User: The target is a carrier domain-containing protein, possibly just one domain of it, and the binder is a nanobody.

Target sequence: MERNEVLEQLQGIFRSVLNEPELQLNFDMSTNDIDNWDSITNMTIISEIESRYGIHFKMRDIIKSKNVGDMCDVIIRNS

Starting nanobody: QLQLQESGPGLVKPSETLSLTCTVSGGSIIDILYSWGWIRQPPGKGLEWIGHIDFIGKTKYNPSLENRVTISVDTSKNQFSLKLSSVTAADTAVYYCARNDVRRRDPLDFDYRGQGTLVTVSS

Folding the sequences together gives this model.
Amino acid sequence: MERNEVLEQLQGIFRSVLNEPELQLNFDMSTNDIDNWDSITNMTIISEIESRYGIHFKMRDIIKSKNVGDMCDVIIRNS
Amino acid sequence: QLQLQESGPGLVKPSETLSLTCTVSGGSIIDILYSWGWIRQPPGKGLEWIGHIDFIGKTKYNPSLENRVTISVDTSKNQFSLKLSSVTAADTAVYYCARNDVRRRDPLDFDYRGQGTLVTVSS
């Protein structure tokens, strides 16, 4: 699965969970770039990712993921 | 019993960077429900919120200070920190670290606070 394909799918998840239908996601975005993205909504986003891809984020993966690109890489590595 | 303890130099020269660390014990900083903040009280004045951070690195800063403030978290040490750059005498205050609920709107409505540490900005 290509990194850009994962990004497009994450954009849909982020828009839905954060109630931001016009959000344009990019690899460099972090929690500090998106107002509604915090520790609580991050866990909801991760739960949706786990359900969609049938994968599991370890706590280490959550802590080490500094931006959307890192999240994409966890998805690709475990898919 | 959750405890927060401030540490760092009590004297900082003007134009330098104030640097403090808060050590969290009796609980984990890795907790989705909480944010970890800094507040201060200048002599003879009320409490002023500086900013806060959650364990994934989401920050919010007081707009009046945001150009000079960096708050960081180190989950491996169960600590978070404050750096306030370009200090002046106006930054002399008692500094407190604190825990607040991530969803609470009032950043001064914390449920745990450290004992505070006086930082004096002086030549």
């Amino acid at each position: 699965m290509e990194r850009n394909e994962v990004l497009e799918q994450l954009q849909g998840i982020f828009r839905s969970v954060l109630n931001e239908p016009e959000l344009q996601l990019n690899f460099d975005m972090s929690t500090n770039d998106i107002d509604n993205w915090d520790s609580i909504t991050n866990m909801t986003i991760i739960s949706e990712i786990e359900s969609r891809y049938g994968i599991h984020f370890k706590m280490r993966d959550i802590i080490k993921s500094k931006n959307v690109g890192d999240m994409c890489d966890v998805i690709i590595r475990n898919s | 019993q959750l405890q927060l303890q401030e540490s760092g130099p009590g004297l900082v020269k003007p134009s330098e960077t104030l640097s403090l660390t808060c050590t969290v014990s009796g609980g984990s900083i890795i907790d989705i429900l909480y944010s970890w903040g800094w507040i201060r009280q200048p002599p003879g004045k009320g409490l002023e919120w500086i900013g806060h951070i959650d364990f994934i690195g989401k920050t919010k800063y007081n707009p009046s200070l945001e150009n000079r403030v960096t708050i960081s978290v180190d989950t491996s040490k169960n600590q978070f920190s404050l750096k306030l750059s370009s200090v002046t005498a106006a930054d002399t205050a008692v500094y407190y670290c604190a825990r607040n609920d991530v969803r609470r709107r009032d950043p001064l409505d914390f449920d745990y606070r450290g004992q505070g540490t006086l930082v004096t900005v002086s030549s």

Where do they meet?

Advisor: The site spans helical and loop residues from target T31 to M43. The nanobody's CDR2 loop supplies most of the contacts, joined by I32 from CDR1 and by V102 and R103 from CDR3. Numbering runs sequentially along each chain, without an antibody scheme. All structures and outcomes here are computed predictions, untested by experiment.

User: Take the starting nanobody as the current lead. Its I56, in CDR2, rests against target T31, D38, S39 and N42. Does I56→V hurt binding?

Advisor: Yes, it is predicted to hurt. Valine keeps target T31 and S39 but loses D38 and N42. With one carbon fewer, it probably fills this patch less completely.

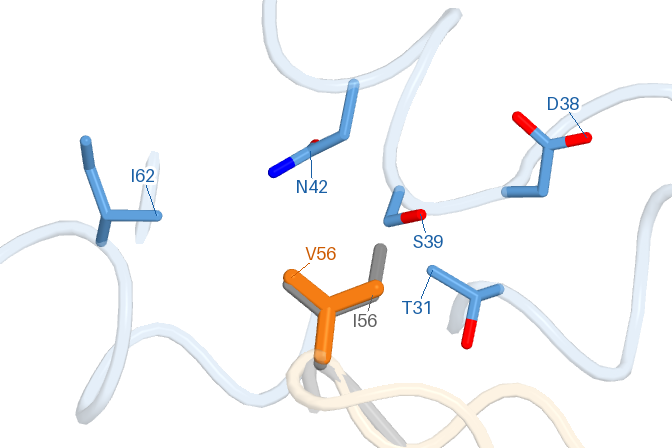
I56→V, with the old side chain gray, the new one orange, and target T31, D38, S39, N42 and I62 blue. In every panel, a dashed line is a polar contact in that particular model; the text counts only contacts that most of the models share.

User: Next door, binder F55 lies against target S39. Which binds more strongly, F55→T or the current lead?

Advisor: The current lead, by a wide predicted margin. Threonine only grazes target I63, while binder I32 loses its packing against target S39, and binder R103 against target I40. A small polar residue may be unable to support the surrounding interface.

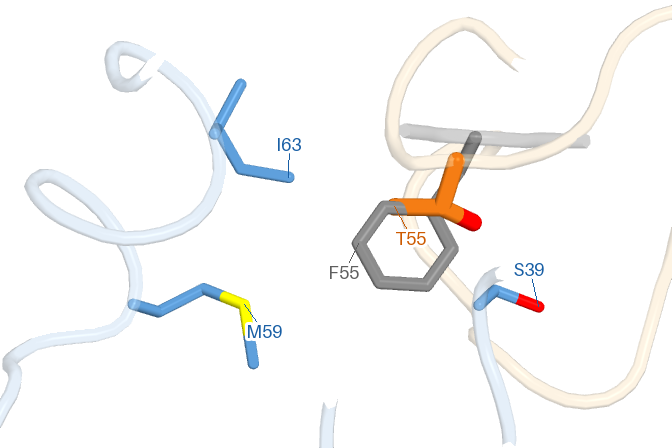
F55→T with target S39, M59 and I63.

User: Binder T59, in CDR2, hydrogen-bonds to target N32 through both backbone and side chain. Does T59→P tighten or loosen binding?

Advisor: It loosens it greatly in the prediction, leaving no reliable placement for the nanobody. Proline has neither a backbone NH nor a hydroxyl, so it likely disrupts that pairing.

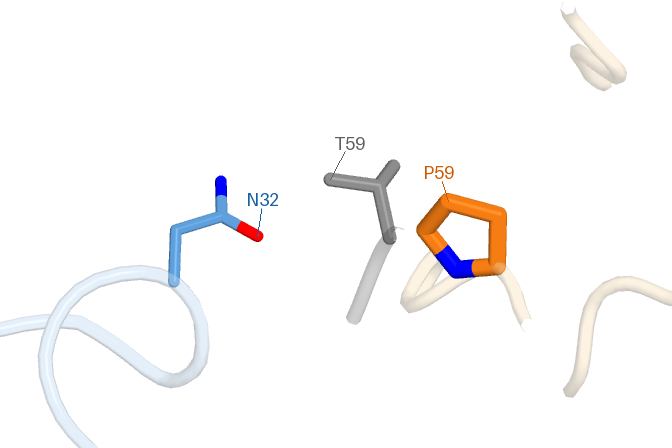
T59→P beside target N32.

User: In CDR2, the G57 backbone bonds to target N32. Binder K58 bonds to the backbone of target T31, I34 and W37, and lies against T31, W37 and D38. How does G57→Q + K58→L affect the favorability of binding?

Advisor: Predicted favorability falls sharply, and the binding arrangement becomes uncertain. Leucine cannot make lysine's side-chain hydrogen bonds, and glutamine may strain a turn suited to glycine, but this mutant cannot separate those effects.

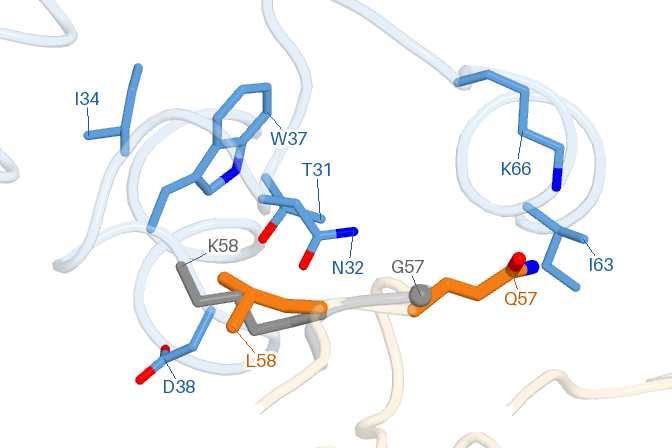
G57→Q + K58→L laid onto the current lead's pose, near target T31, N32, I34, W37 and D38.

User: Back to binder F55 and its contact with target S39: is F55→M a gain, a loss or neutral?

Advisor: Neutral, as modelled, so F55 stays. Methionine brushes target S39, M43, M59, I62 and I63, while binder K58 loses contact with target D38. Another sizeable nonpolar side chain can apparently stand in for the ring.

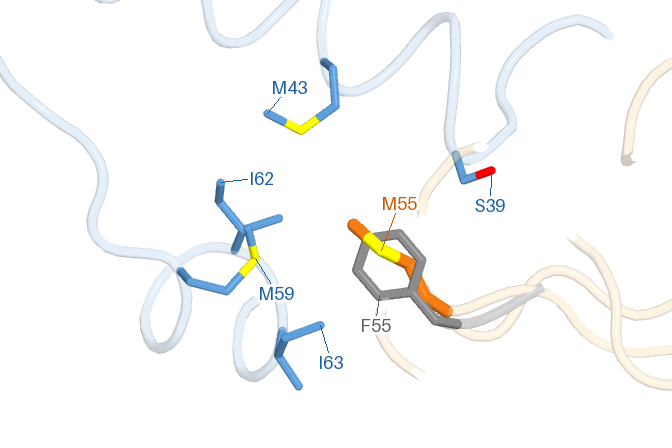
F55→M among target S39, M43, M59, I62 and I63.

User: In CDR3, R103 leans on target I40. Is the R103→V mutant a poorer binder than the current lead?

Advisor: No, it is predicted to be about equivalent, and it is not kept. Valine hardly reaches target I40, suggesting that arginine's length and charge bring little net benefit.

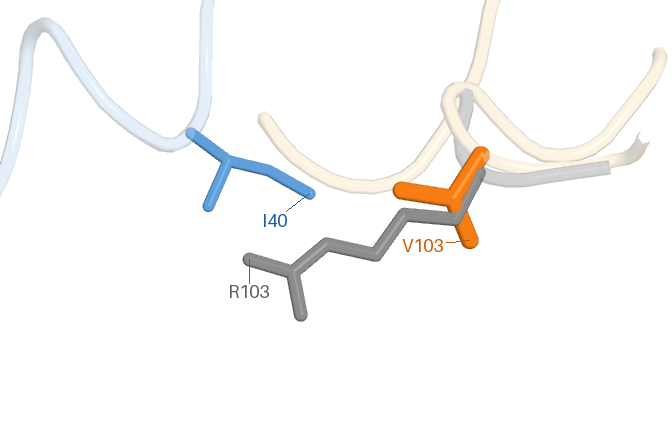
R103→V beside target I40.

User: Binder K58 bonds to the target backbone at T31, I34 and W37. Does K58→S alone hurt binding?

Advisor: Yes, predicted binding suffers badly. Serine touches only target T31, and those hydrogen bonds vanish. The target loop seems to need lysine's reach, which can bring a charged amino group to several backbone carbonyls at once.

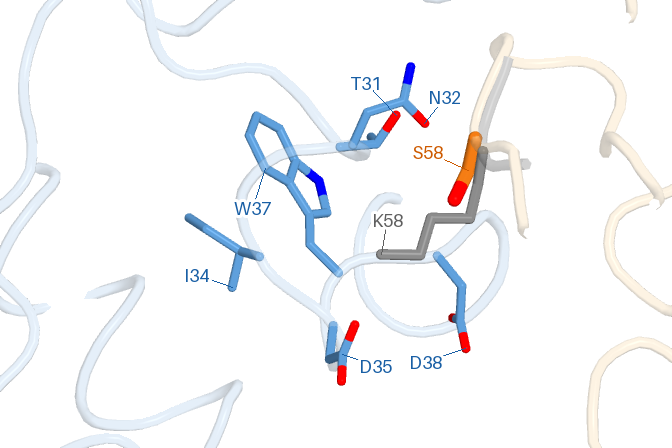
K58→S with target T31, N32, I34, D35, W37 and D38.

User: F55→H puts a different ring where the binder meets target S39. How does it rank against the current lead?

Advisor: The current lead is expected to bind far more strongly. The mutant has no dependable docking position. Since methionine is tolerated while threonine and histidine are not, nonpolar bulk probably matters more than aromaticity.

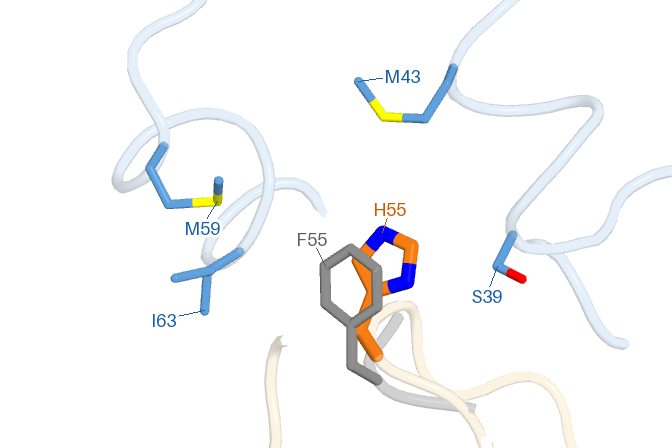
F55→H with target S39, M43, M59 and I63.

User: Binder D54, in CDR2, touches target S39 and bonds to its backbone, while binder K58 holds the neighboring target loop. With D54→S + K58→T, is binding tightened or loosened?

Advisor: Much loosened, by the look of the prediction, with no trustworthy bound arrangement. Both substitutions shorten a hydrogen-bonding side chain and remove its charge. Losing lysine could be enough, so this mutant does not establish the cost of D54→S.

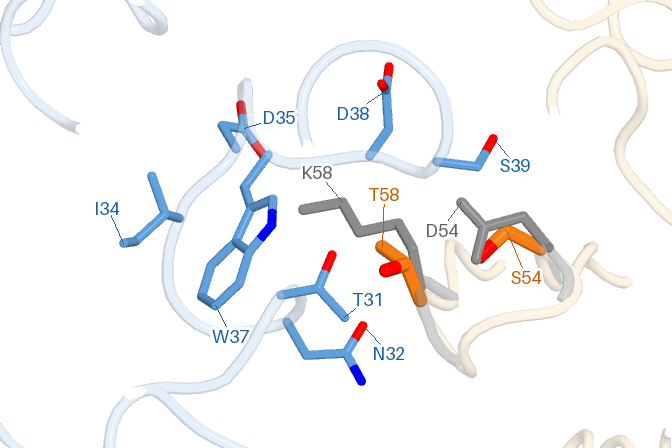
D54→S + K58→T laid onto the current lead's pose, near target T31, I34, W37, D38 and S39.

User: Binder R103 still contacts target I40. What does R103→H do to the favorability of binding?

Advisor: Computed favorability goes up, and this mutant becomes the current lead. Histidine keeps the I40 contact and adds a hydrogen bond to target D38, which binder V102 now touches too. The compact ring plausibly holds a donor at a suitable distance from the carboxylate.

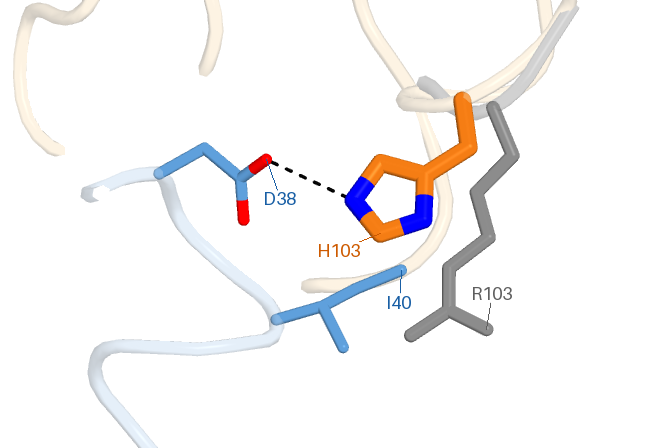
R103→H with target D38 and I40.

User: Binder D31, in CDR1, has no consistent contact with the target. Would you label D31→E a gain, a loss or neutral?

Advisor: A predicted gain, and it is carried forward. Glutamate makes no steady contact either, but binder I32 and L33 now rest on target I40, and I32 stops packing against target S39. The effect may come indirectly from how CDR1 sits; the residue's own contacts do not explain it.

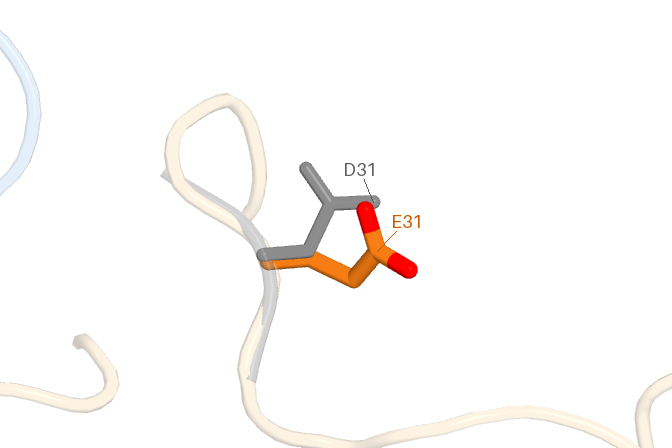
D31→E, with no target residue close enough to draw.

User: Binder I32 now touches target I40 and M43, with a backbone bond to S39, and binder T59 pairs with target N32. Is I32→M + T59→N a poorer binder than the current lead?

Advisor: Yes, far poorer in the prediction, and it cannot be placed with confidence. Both substitutions remove beta branching, which may help shape these hydrogen-bonding segments, but either could be responsible.

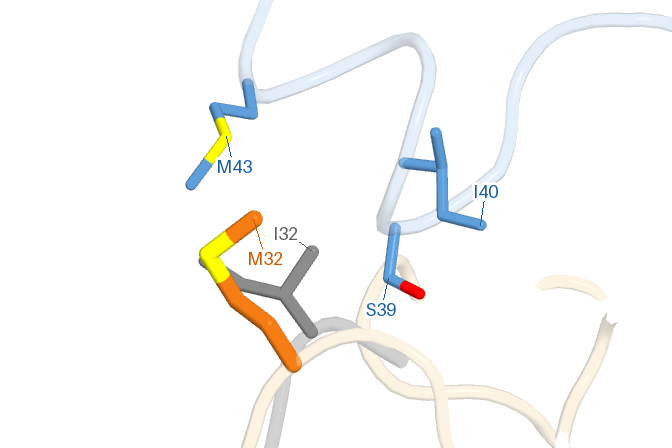
I32→M laid onto the current lead's pose, with target S39, I40 and M43.

User: I32→V + D109→G changes that same CDR1 contact with target S39, I40 and M43, plus a CDR3 residue with no regular target partner. Does it hurt binding?

Advisor: No, it is predicted to help, and both substitutions join the current lead. Valine preserves isoleucine's contacts, glycine makes no steady ones, and binder I30 gains contact with target M59. The smaller side chain might let CDR1 settle, or glycine might relax CDR3; neither can be credited alone.

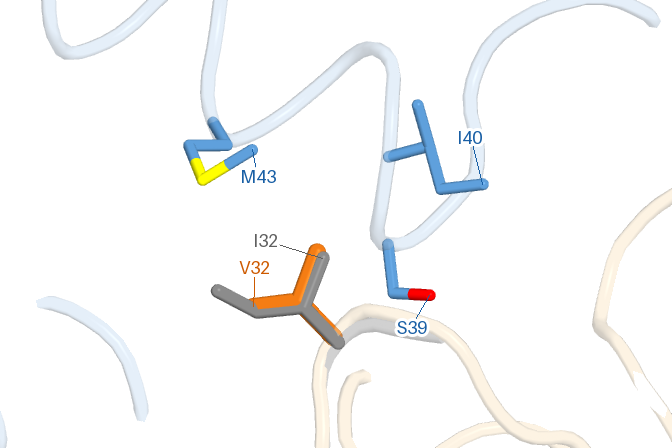
I32→V with target S39, I40 and M43.

User: Binder I56 now sits against target D38, S39 and N42. Which binds more strongly, I56→L or the current lead?

Advisor: The current lead, according to the prediction. Leucine trades target D38 for T31. Binder K58 gains a bond to the target W37 backbone but loses contact with N32; binder I30 leaves target M59, and binder D54 loses its bond to the target S39 side chain. Valine also loses D38, so isoleucine's particular shape seems to matter.

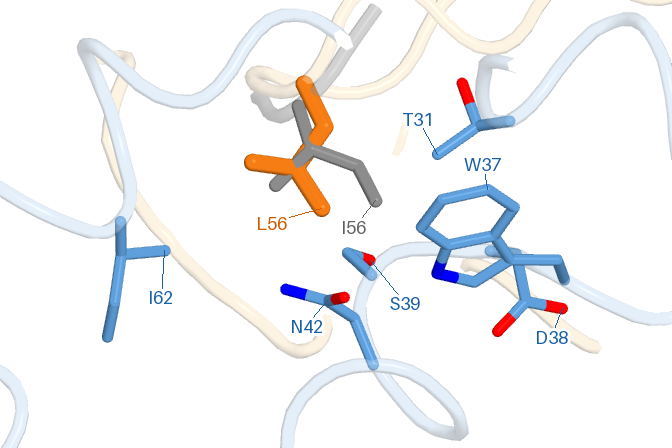
I56→L with target T31, W37, D38, S39, N42 and I62.

User: Binder H103 touches target D38 and I40 and hydrogen-bonds to D38. Does H103→M tighten or loosen binding?

Advisor: It loosens it, as modelled. Methionine retains only target I40. This supports the idea that histidine's advantage comes from engaging D38, which arginine and valine also miss.

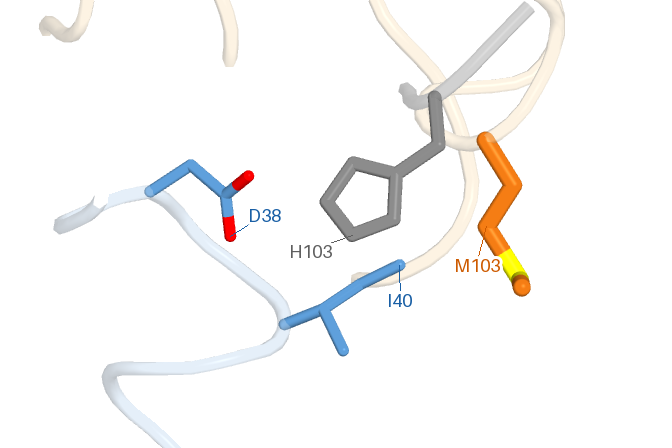
H103→M with target D38 and I40.

User: In CDR1, L33 rests on target I40. How does L33→W affect the favorability of binding?

Advisor: It drops steeply in the prediction. Tryptophan reaches target I40 and M43, and some contacts form elsewhere, but binder V32 loses its backbone bond to target S39 and its contact with I40. V32 also replaces binder I30 against target M59. The bulky ring probably pushes CDR1 out of position.

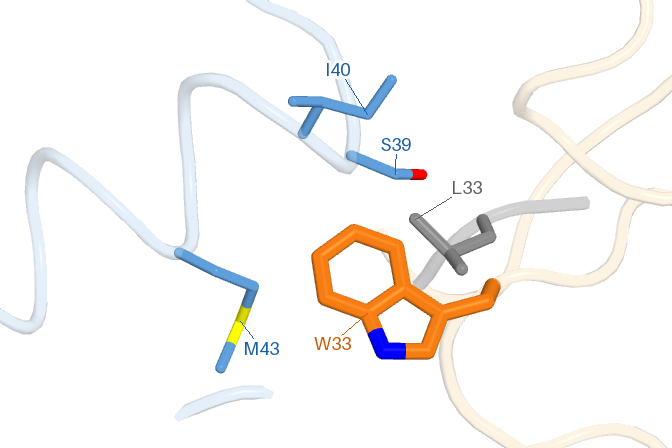
L33→W with target S39, I40 and M43.

User: Binder D54 now bonds to both the backbone and side chain of target S39. Is D54→N a gain, a loss or neutral?

Advisor: A large predicted loss, with no convincing bound position. Asparagine is similar in size but neutral, and swaps an acceptor oxygen for a donor group. Target S39 likely favors a carboxylate that can accept bonds from both its NH and its hydroxyl.

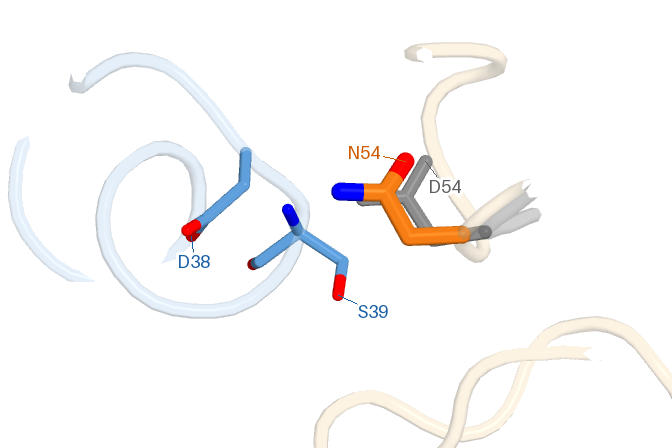
D54→N laid onto the current lead's pose, with target D38 and S39.

User: D54→F replaces that same partner of target S39 with an aromatic residue. Is this mutant a poorer binder?

Advisor: Yes, it is expected to be much poorer, and its placement is unresolved. The phenyl ring cannot reproduce those hydrogen bonds and may crowd this polar spot.

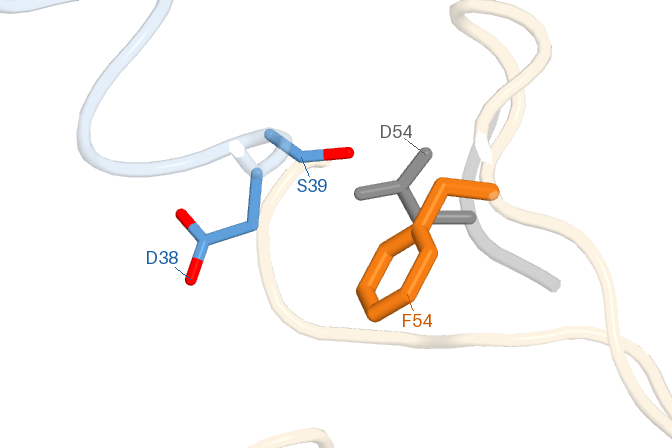
D54→F with target D38 and S39.

User: Which design is best overall?

Advisor: The nanobody carrying D31→E + I32→V + R103→H + D109→G. It is predicted to bind far better than the start, with a confidently modelled interface.

Final sequence: QLQLQESGPGLVKPSETLSLTCTVSGGSIIEVLYSWGWIRQPPGKGLEWIGHIDFIGKTKYNPSLENRVTISVDTSKNQFSLKLSSVTAADTAVYYCARNDVHRRDPLGFDYRGQGTLVTVSS

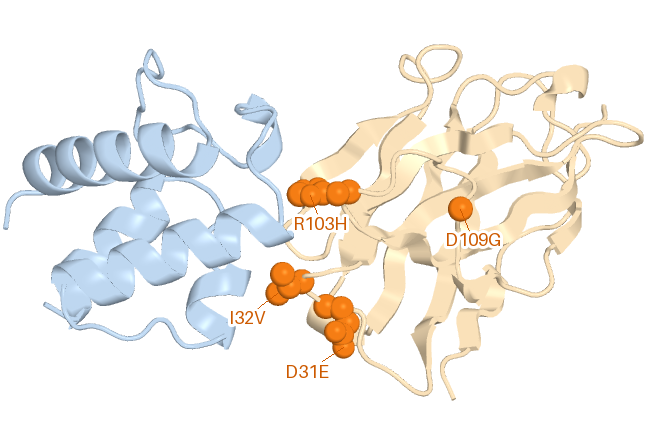
The final complex, with the target pale blue, the binder pale orange, and side chains that differ from the start as orange spheres.

User: What does this target want from a binder?

Advisor: The predictions favor a precise polar core in CDR2: a carboxylate at 54 for target S39, lysine at 58 for the target backbone at T31, I34 and D35, and G57 and T59 pairing with target N32. Beside these, they favor a large nonpolar residue at binder 55, against target S39 and I62, and isoleucine at binder 56.

In CDR1, they favor modest aliphatic side chains, with V32 and L33 on target I40, V32 also on M43, and I30 on target M59 and I63. In CDR3, V102 and H103 cover target D38 and I40, with histidine supplying a hydrogen bond. Binder E31 appears to help indirectly, while V32 and G109 are supported only as a pair.

The binder changes to avoid, on these predictions, are removing the carboxylate at 54, polar residues at 55, reshaping 56, shortening 58, proline at 59, and tryptophan's bulk at 33.